# Substitutions in a nanobody against a HutD family protein

The target was a HutD family protein from Cryobacterium.

Target sequence: MSIAAEEDGVDADGVPPRSIRFADLPRQSLDQGRGSAREVWADLDPDLTLRWQLRVLEIKDSTGLLVGPAGTHHFVVGLAGPQVAVRNTESSRVLRRDHVMPVLSATVYFERPKLRPPGASSLIVLTFAAGTEPPEFAIRTTPPDTALAAGTQLLLTLRGTVRVDGVEAAPGTALLLDPNRSHPLQAASAQLLTVHRPGSQPEP

Starting nanobody (VHH), numbered sequentially along the chain: QLQLVESGGGLVQAGGSLRLSCTASGSFDHTGWFRQGPGKEREFVAYINVNIDYTYYADSVKGRFTISRDNAKNTLYLQMNSLKSEDTAVYYCAAPDPTDIRVSVWGKGTRVTVSS

In silico complex, binder last:
Amino acid sequence: MSIAAEEDGVDADGVPPRSIRFADLPRQSLDQGRGSAREVWADLDPDLTLRWQLRVLEIKDSTGLLVGPAGTHHFVVGLAGPQVAVRNTESSRVLRRDHVMPVLSATVYFERPKLRPPGASSLIVLTFAAGTEPPEFAIRTTPPDTALAAGTQLLLTLRGTVRVDGVEAAPGTALLLDPNRSHPLQAASAQLLTVHRPGSQPEP
Amino acid sequence: QLQLVESGGGLVQAGGSLRLSCTASGSFDHTGWFRQGPGKEREFVAYINVNIDYTYYADSVKGRFTISRDNAKNTLYLQMNSLKSEDTAVYYCAAPDPTDIRVSVWGKGTRVTVSS
């Protein structure tokens, strides 16, 4: 059971989606002001240990550093703005908007080319405890009449606009979903990032 | 090291009210209340994520208890109304450990006794 994902007093129809707008989220300094972080959602177990946390990061300088808690790993996706890469001991890999990059280290070193367009680069980071089964963190392009499977906890739109139970999601917005049911989508075409609880177990 | 200290427990008649407080030595954005009644396992009571003003309650307390947070005082509250004998328990505040998300930080608890 996830404490953060369930609402009290649910009737037979479940709970409506909760909209989370990135513009409304408090910014915390990242890397001594070289960037910022905004927490979209944190999923906790019943003992208030963190299962996963999703943040929007902005990198403002040529480099940036995310220092996660000890024993954590990350999934990273490029969102907007100038090119950003993740550097490790052997390589520097460019973040893409259509690909989830796993980072098997609590510390993530970001870099941007010195010659670049002005402005901050934004990206999505999902942080989870190493040694646990992470949530399914996936990018998908929706065709018309798509439904999100039961077990889906969170949705955000990378491109396009969708509606879920009458609630609109466009870039810069995430929806917190009732994981106990499927959610029909209304969209012509959209690129989505979804977080689904761990495992591929069928949900009734 | 994040430290959590509860206060406000006591003896109250059924139908009465109490407000519990939890003060913290550092920032805690995801936090909640748990309780352990006599001979029972510890159970969830209420949770708040202050970043998005999200609250969640156990069914047994919904409509009677209200969790809230005073960010300026770094203090978590639990307002308990319409208390019942089954609410008798030691109440704990808790939060994820900011240095190791695989563990939680817990206060030592404050006792609430509801008499008939």
């Amino acid at each position: 059971m996830s404490i953060a994902a369930e609402e009290d007093g649910v009737d037979a129809d479940g709970v409506p989606p909760r909209s989370i707008r990135f513009a409304d989220l408090p910014r915390q300094s990242l890397d001594q002001g070289r960037g910022s972080a905004r927490e979209v959602w944190a999923d906790l177990d019943p003992d208030l240990t963190l299962r996963w946390q999703l943040r929007v990061l902005e990198i403002k300088d040529s480099t940036g550093l995310l220092v996660g808690p000890a024993g954590t790993h990350h999934f990273v996706v490029g969102l907007a703005g100038p090119q950003v890469a993740v550097r490790n001991t052997e390589s520097s890999r460019v973040l893409r908007r259509d690909h989830v990059m796993p980072v098997l280290s609590a510390t993530v070193y970001f870099e941007r080319p010195k010659l670049r367009p002005p402005g901050a680069s934004s990206l999505i980071v999902l942080t989870f405890a190493a040694g646990t089964e992470p949530p399914e963190f996936a990018i998908r392009t929706t065709p018309p009449d798509t439904a999100l499977a039961a077990g889906t906890q969170l949705l955000l739109t990378l491109r396009g606009t969708v509606r879920v139970d009458g609630v609109e999601a466009a870039p810069g917005t995430a929806l917190l979903l009732d994981p106990n049911r499927s959610h029909p989508l209304q969209a012509a075409s959209a690129q989505l990032l979804t977080v689904h609880r761990p495992g591929s177990q069928p949900e009734p | 090291q994040l430290q959590l200290v509860e206060s406000g427990g006591g003896l109250v008649q059924a139908g009465g009210s109490l407000r519990l407080s939890c003060t913290a030595s550092g920032s805690f954005d995801h936090t909640g209340w748990f309780r352990q009644g006599p001979g029972k396992e510890r159970e969830f009571v209420a949770y708040i994520n202050v970043n998005i003003d999200y609250t969640y309650y156990a069914d047994s307390v919904k409509g009677r208890f209200t969790i809230s947070r005073d960010n300026a005082k770094n203090t978590l509250y639990l307002q308990m109304n319409s208390l019942k004998s089954e609410d008798t328990a030691v109440y704990y505040c808790a939060a994820p450990d900011p240095t190791d998300i695989r563990v939680s930080v817990w206060g030592k608890g404050t006792r609430v006794t509801v008499s008939s």

All structures and outcomes here were computed, and none was measured in an experiment.

## Trial 1: H30R

H30R weakened predicted binding relative to the starting design, the first reference. Binder H30 had hydrogen-bonded to target E39 and packed against E39, A42 and L44. Arginine might have paired with the glutamate, yet the variant had no reliable pose, suggesting that the compact ring mattered more than a complementary charge.

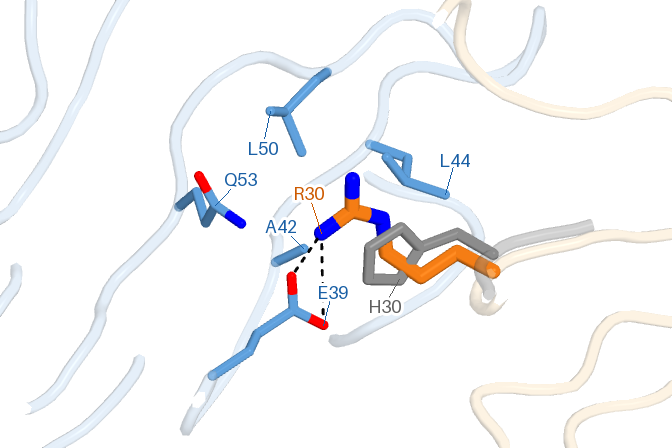
H30R near target E39, A42 and L44, with the old side chain gray, the new one orange and target residues blue. Dashes in these pictures mark polar contacts in a single prediction; only those that persist from model to model count as bonds in the text.

## Trial 2: N49Y

N49Y was predicted to impair binding. Binder N49 had only grazed target E39, W41 and A42, and with tyrosine the nanobody could not be placed confidently. There may have been too little room against this strand for an aromatic ring.

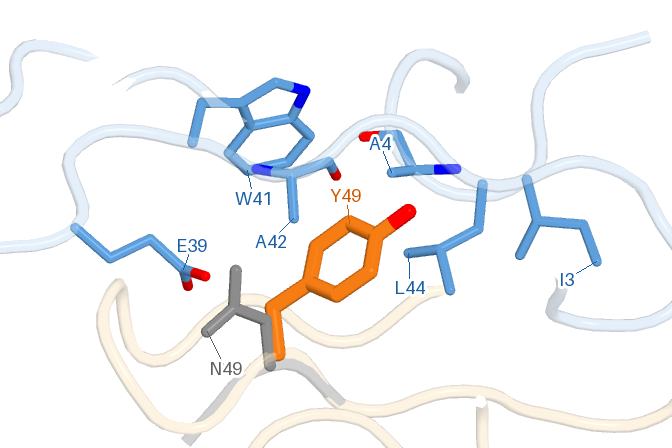
N49Y laid onto the reference pose, near target E39, W41 and A42.

## Trial 3: T99D

Predicted binding was weaker with T99D. Binder T99 had lightly touched target loop residues P69 and A70, while the variant's placement was uncertain. Neither neighbour offered a positive charge to compensate for partly burying an aspartate, a possible reason for the loss.

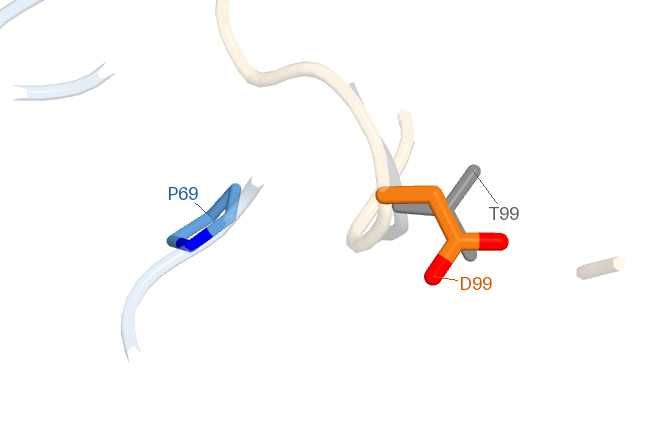
T99D beside target P69.

## Trial 4: I52E

I52E made predicted binding weaker. Binder I52 had packed against target I20 and W41 and formed a backbone hydrogen bond to R18. No dependable pose emerged with glutamate, whose charge probably suited this hydrophobic patch poorly despite the nearby arginine.

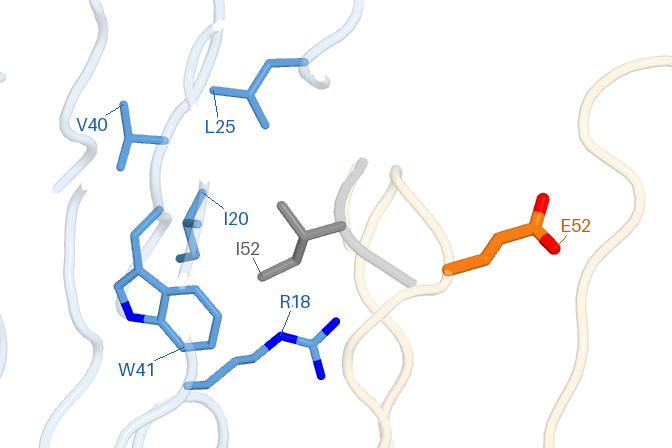
I52E laid onto the reference pose, near target R18, I20 and W41.

## Trial 5: I101E

With I101E, predicted binding was weaker. Binder I101 had shared a backbone hydrogen bond with target L50 and rested against L50, P69, T72 and A129. The variant lacked a clear binding mode, plausibly because these largely nonpolar surroundings could not replace the water around a carboxylate.

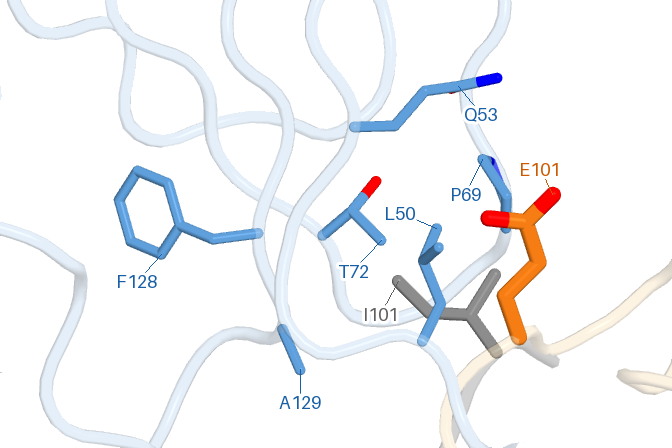
I101E laid onto the reference pose, near target L50, P69, T72 and A129.

## Trial 6: R102L

R102L impaired predicted binding. Binder R102 had packed against target A129 without forming a salt bridge, and the leucine variant could not be positioned reliably. That modest contact did not explain the loss.

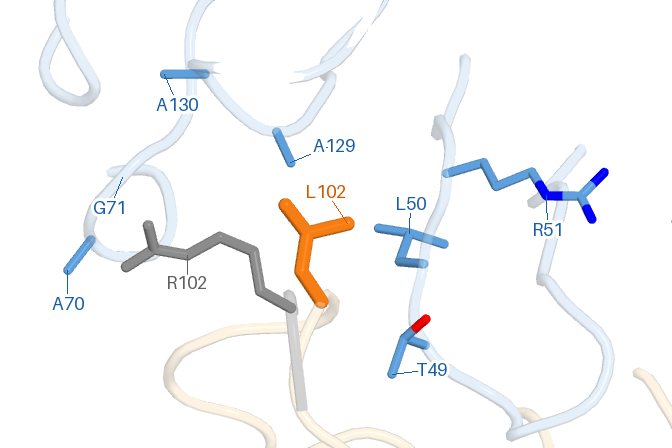
R102L laid onto the reference pose, near target T49, L50 and A129.

## Trial 7: A95P

The A95P variant was predicted to bind more weakly. Binder A95, at the base of the third binding loop (CDR3), had only brushed target L48, and proline left the pose uncertain. Proline restricts the backbone and removes an amide hydrogen, so it may have distorted the loop.

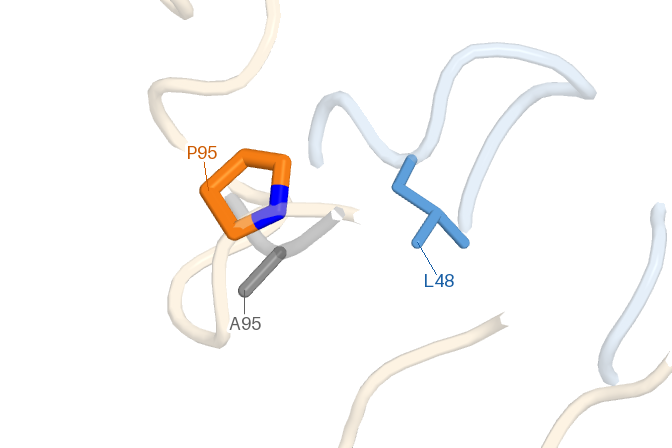
A95P laid onto the reference pose, beside target L48.

## Trial 8: Y47M

Y47M left predicted binding about the same and was not kept. Binder Y47 had packed against target I3, A4, L44 and L48, whereas methionine just reached L44. Binder H30 also lost its packing against target E39. The ring's broad contacts were apparently less important than they looked.

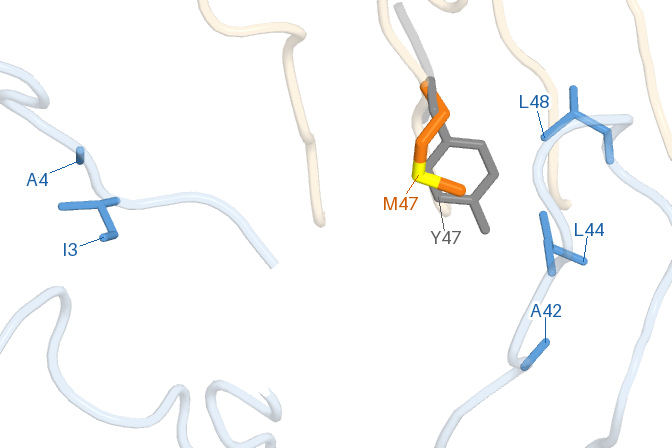
Y47M near target I3, A4, L44 and L48.

## Trial 9: V103W

V103W was predicted to impair binding. Binder V103 had made only glancing contact with target T49, and tryptophan gave no trustworthy pose. Its bulk may have crowded the target loop or disturbed CDR3, since light contact need not mean spare room.

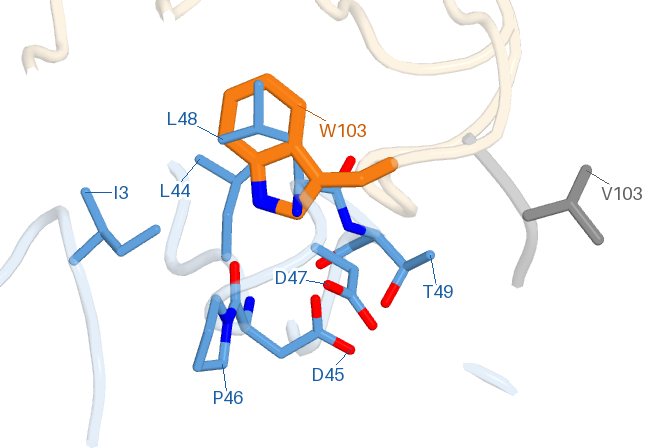
V103W laid onto the reference pose, near target D47, L48 and T49.

## Trial 10: I52V

Predicted binding was far stronger with I52V, and this variant became the reference. Binder V52 kept the backbone hydrogen bond to target R18 and the packing against W41, but no longer packed against I20. Binder N51 gained packing against target E39. Valine is branched and hydrophobic like isoleucine but one carbon smaller, which may have let this loop settle more comfortably against the target's strands.

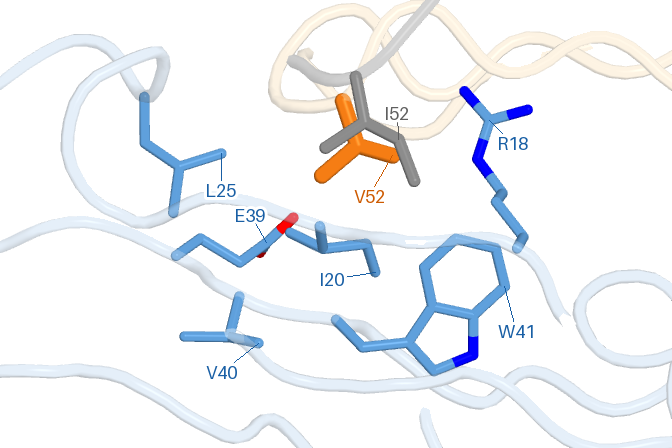
I52V near target R18, I20, E39 and W41.

## Trial 11: Y54N

Y54N made predicted binding far weaker than that of the new reference. Binder Y54 had packed against target R18 and W41 and hydrogen-bonded to the backbone of I3. Asparagine retained only the W41 contact. Binder D53 also lost its backbone hydrogen bond to target R18, and binder H30 its packing against target A42. A short amide probably could not replace the ring's broad, flat surface.

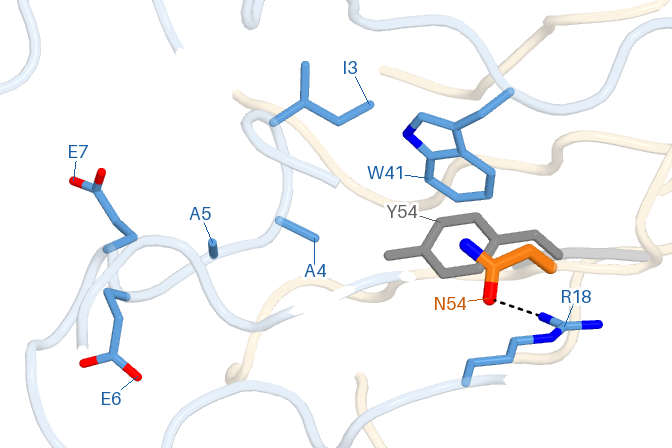
Y54N near target I3, R18 and W41.

## Trial 12: Y54W

Y54W weakened predicted binding. Tryptophan preserved the packing against target R18 and W41 and added A4 and L176, while binder N51 gained contact with target P26. However, the hydrogen bond to the backbone of target I3 disappeared. Together with Y54N, this suggested that an aromatic ring helped and that tyrosine's size or hydroxyl fitted best.

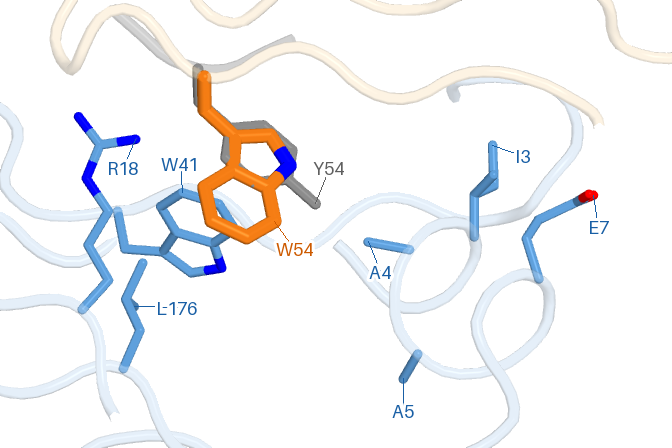
Y54W near target A4, R18, W41 and L176.

## Trial 13: V52Y

V52Y was predicted to impair binding severely. Binder V52 had lain against target W41 with its backbone bonded to target R18, but the tyrosine variant could not be placed with confidence. The variants at this position pointed to a tight hydrophobic site, where valine fitted better than anything larger or charged that was tried.

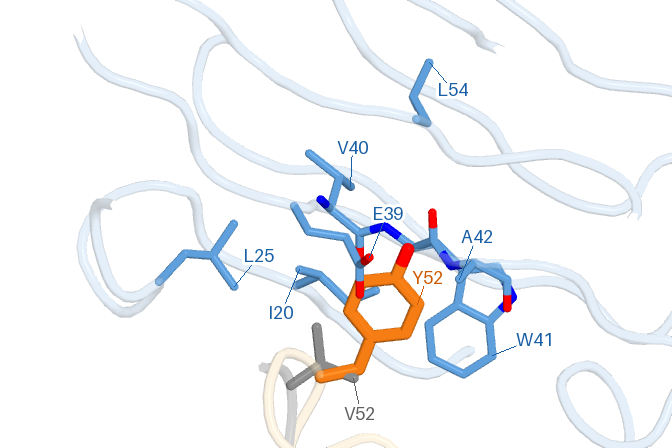
V52Y laid onto the reference pose, near target I20, L25 and W41.

## Trial 14: R102G

Predicted binding was essentially unchanged by R102G, which was not carried forward. Arginine's packing against target A129 gave way to faint contact with T49 and L50. Binder N51 traded packing against target E39 for P26, and binder N49 lost a hydrogen bond to E39. Binder I101 gained contact with target F128 but lost its backbone bond to L50. Arginine thus seemed dispensable, so the R102L result probably reflected a problem with leucine itself.

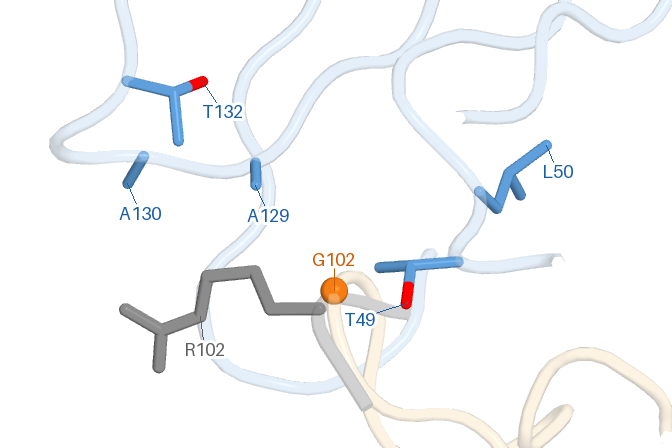
R102G near target T49, L50 and A129.

## Trial 15: I101A

I101A was predicted to improve binding and joined I52V in the reference. Alanine still packed against target L50, gave up P69, T72 and A129, and made its backbone hydrogen bond with A70 instead of L50. Target A70 also gained a backbone bond with binder T99 and packing from binder D100, while binder R102 lost its packing against target A129. The smaller side chain probably let CDR3 lie backbone to backbone with the target loop, without the charge that glutamate had brought.

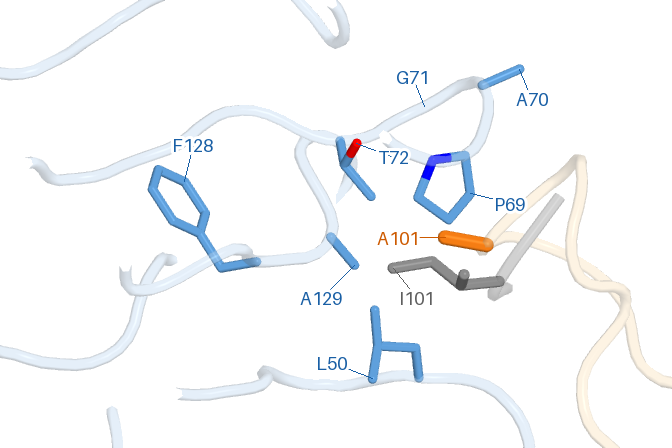
I101A near target L50, P69, A70 and T72.

## Trial 16: Y47D

With Y47D, predicted binding was far weaker. Binder Y47 had covered target I3, L44 and L48, and aspartate left no convincing pose. Since methionine had been tolerated in the starting design, the likely problem was a short, charged side chain facing hydrophobic residues.

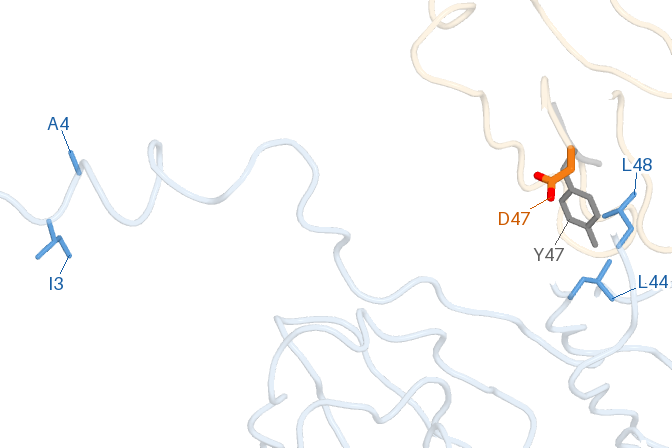
Y47D near target I3, L44 and L48.

## Trial 17: T31M

T31M strengthened predicted binding and was kept. Both threonine and methionine only skimmed target L48. Elsewhere, binder H30 lost its packing against target A42, binder Y47 its packing against target I3, and binder N49 its hydrogen bond to target E39. These contacts did not explain the gain.

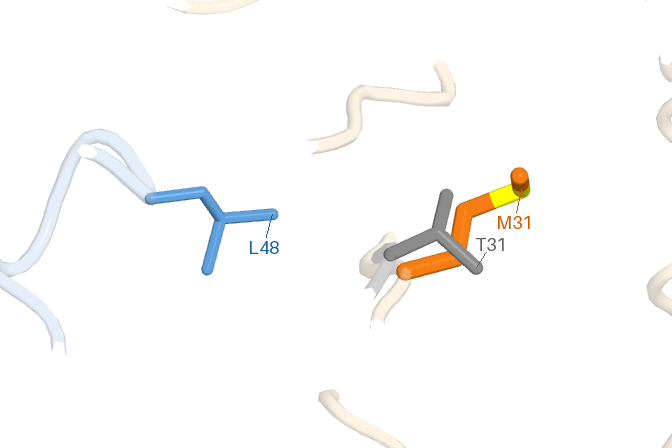
T31M beside target L48.

## The final design: T31M+I52V+I101A

The best design of the series was T31M+I52V+I101A. Its predicted binding was far stronger than that of the starting design, and its interface was modelled with confidence.

Final sequence: QLQLVESGGGLVQAGGSLRLSCTASGSFDHMGWFRQGPGKEREFVAYINVNVDYTYYADSVKGRFTISRDNAKNTLYLQMNSLKSEDTAVYYCAAPDPTDARVSVWGKGTRVTVSS

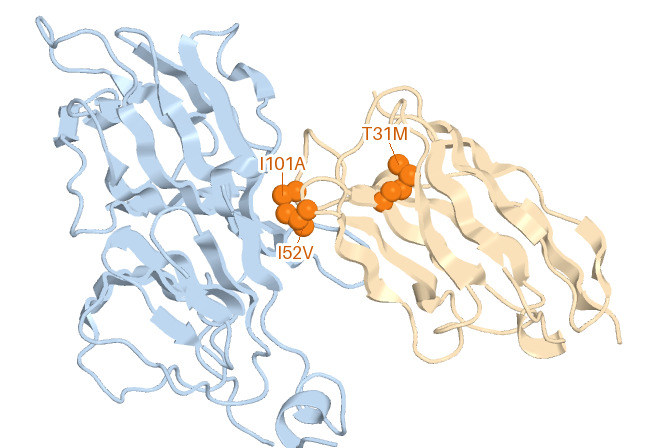
The whole final complex, with the target pale blue, the binder pale orange and the side chains of T31M+I52V+I101A as orange spheres.

## What the predictions favored

Along the target's strands, the predictions favored a small hydrophobic side chain at binder position 52 and tyrosine at 54. In the final model, V52 packed against target I20 and W41 and bonded through its backbone to R18, while Y54 lay against target R18 and W41. Binder H30 and N51, both compact and polar, hydrogen-bonded to target E39.

Around target L44 and L48, binder F34, Y47 and P96 supplied a largely nonpolar surface. Of these, only position 47 was varied, and it accepted tyrosine or methionine. Methionine was also preferred to threonine at binder position 31, for unclear reasons.

At the target's loops, the predictions favored alanine at binder position 101 and hydrogen bonds to the target backbone. In the final model, binder A101 bonded to both target L50 and A70, binder T99 to target A70, and binder S104 to target D47.

The binder substitutions to avoid, by these predictions, were acidic residues facing nonpolar surfaces (47, 52, 99 and 101), larger side chains where room seemed limited (30, 49, 52 and 103), asparagine or tryptophan at 54, proline at 95 and leucine at 102.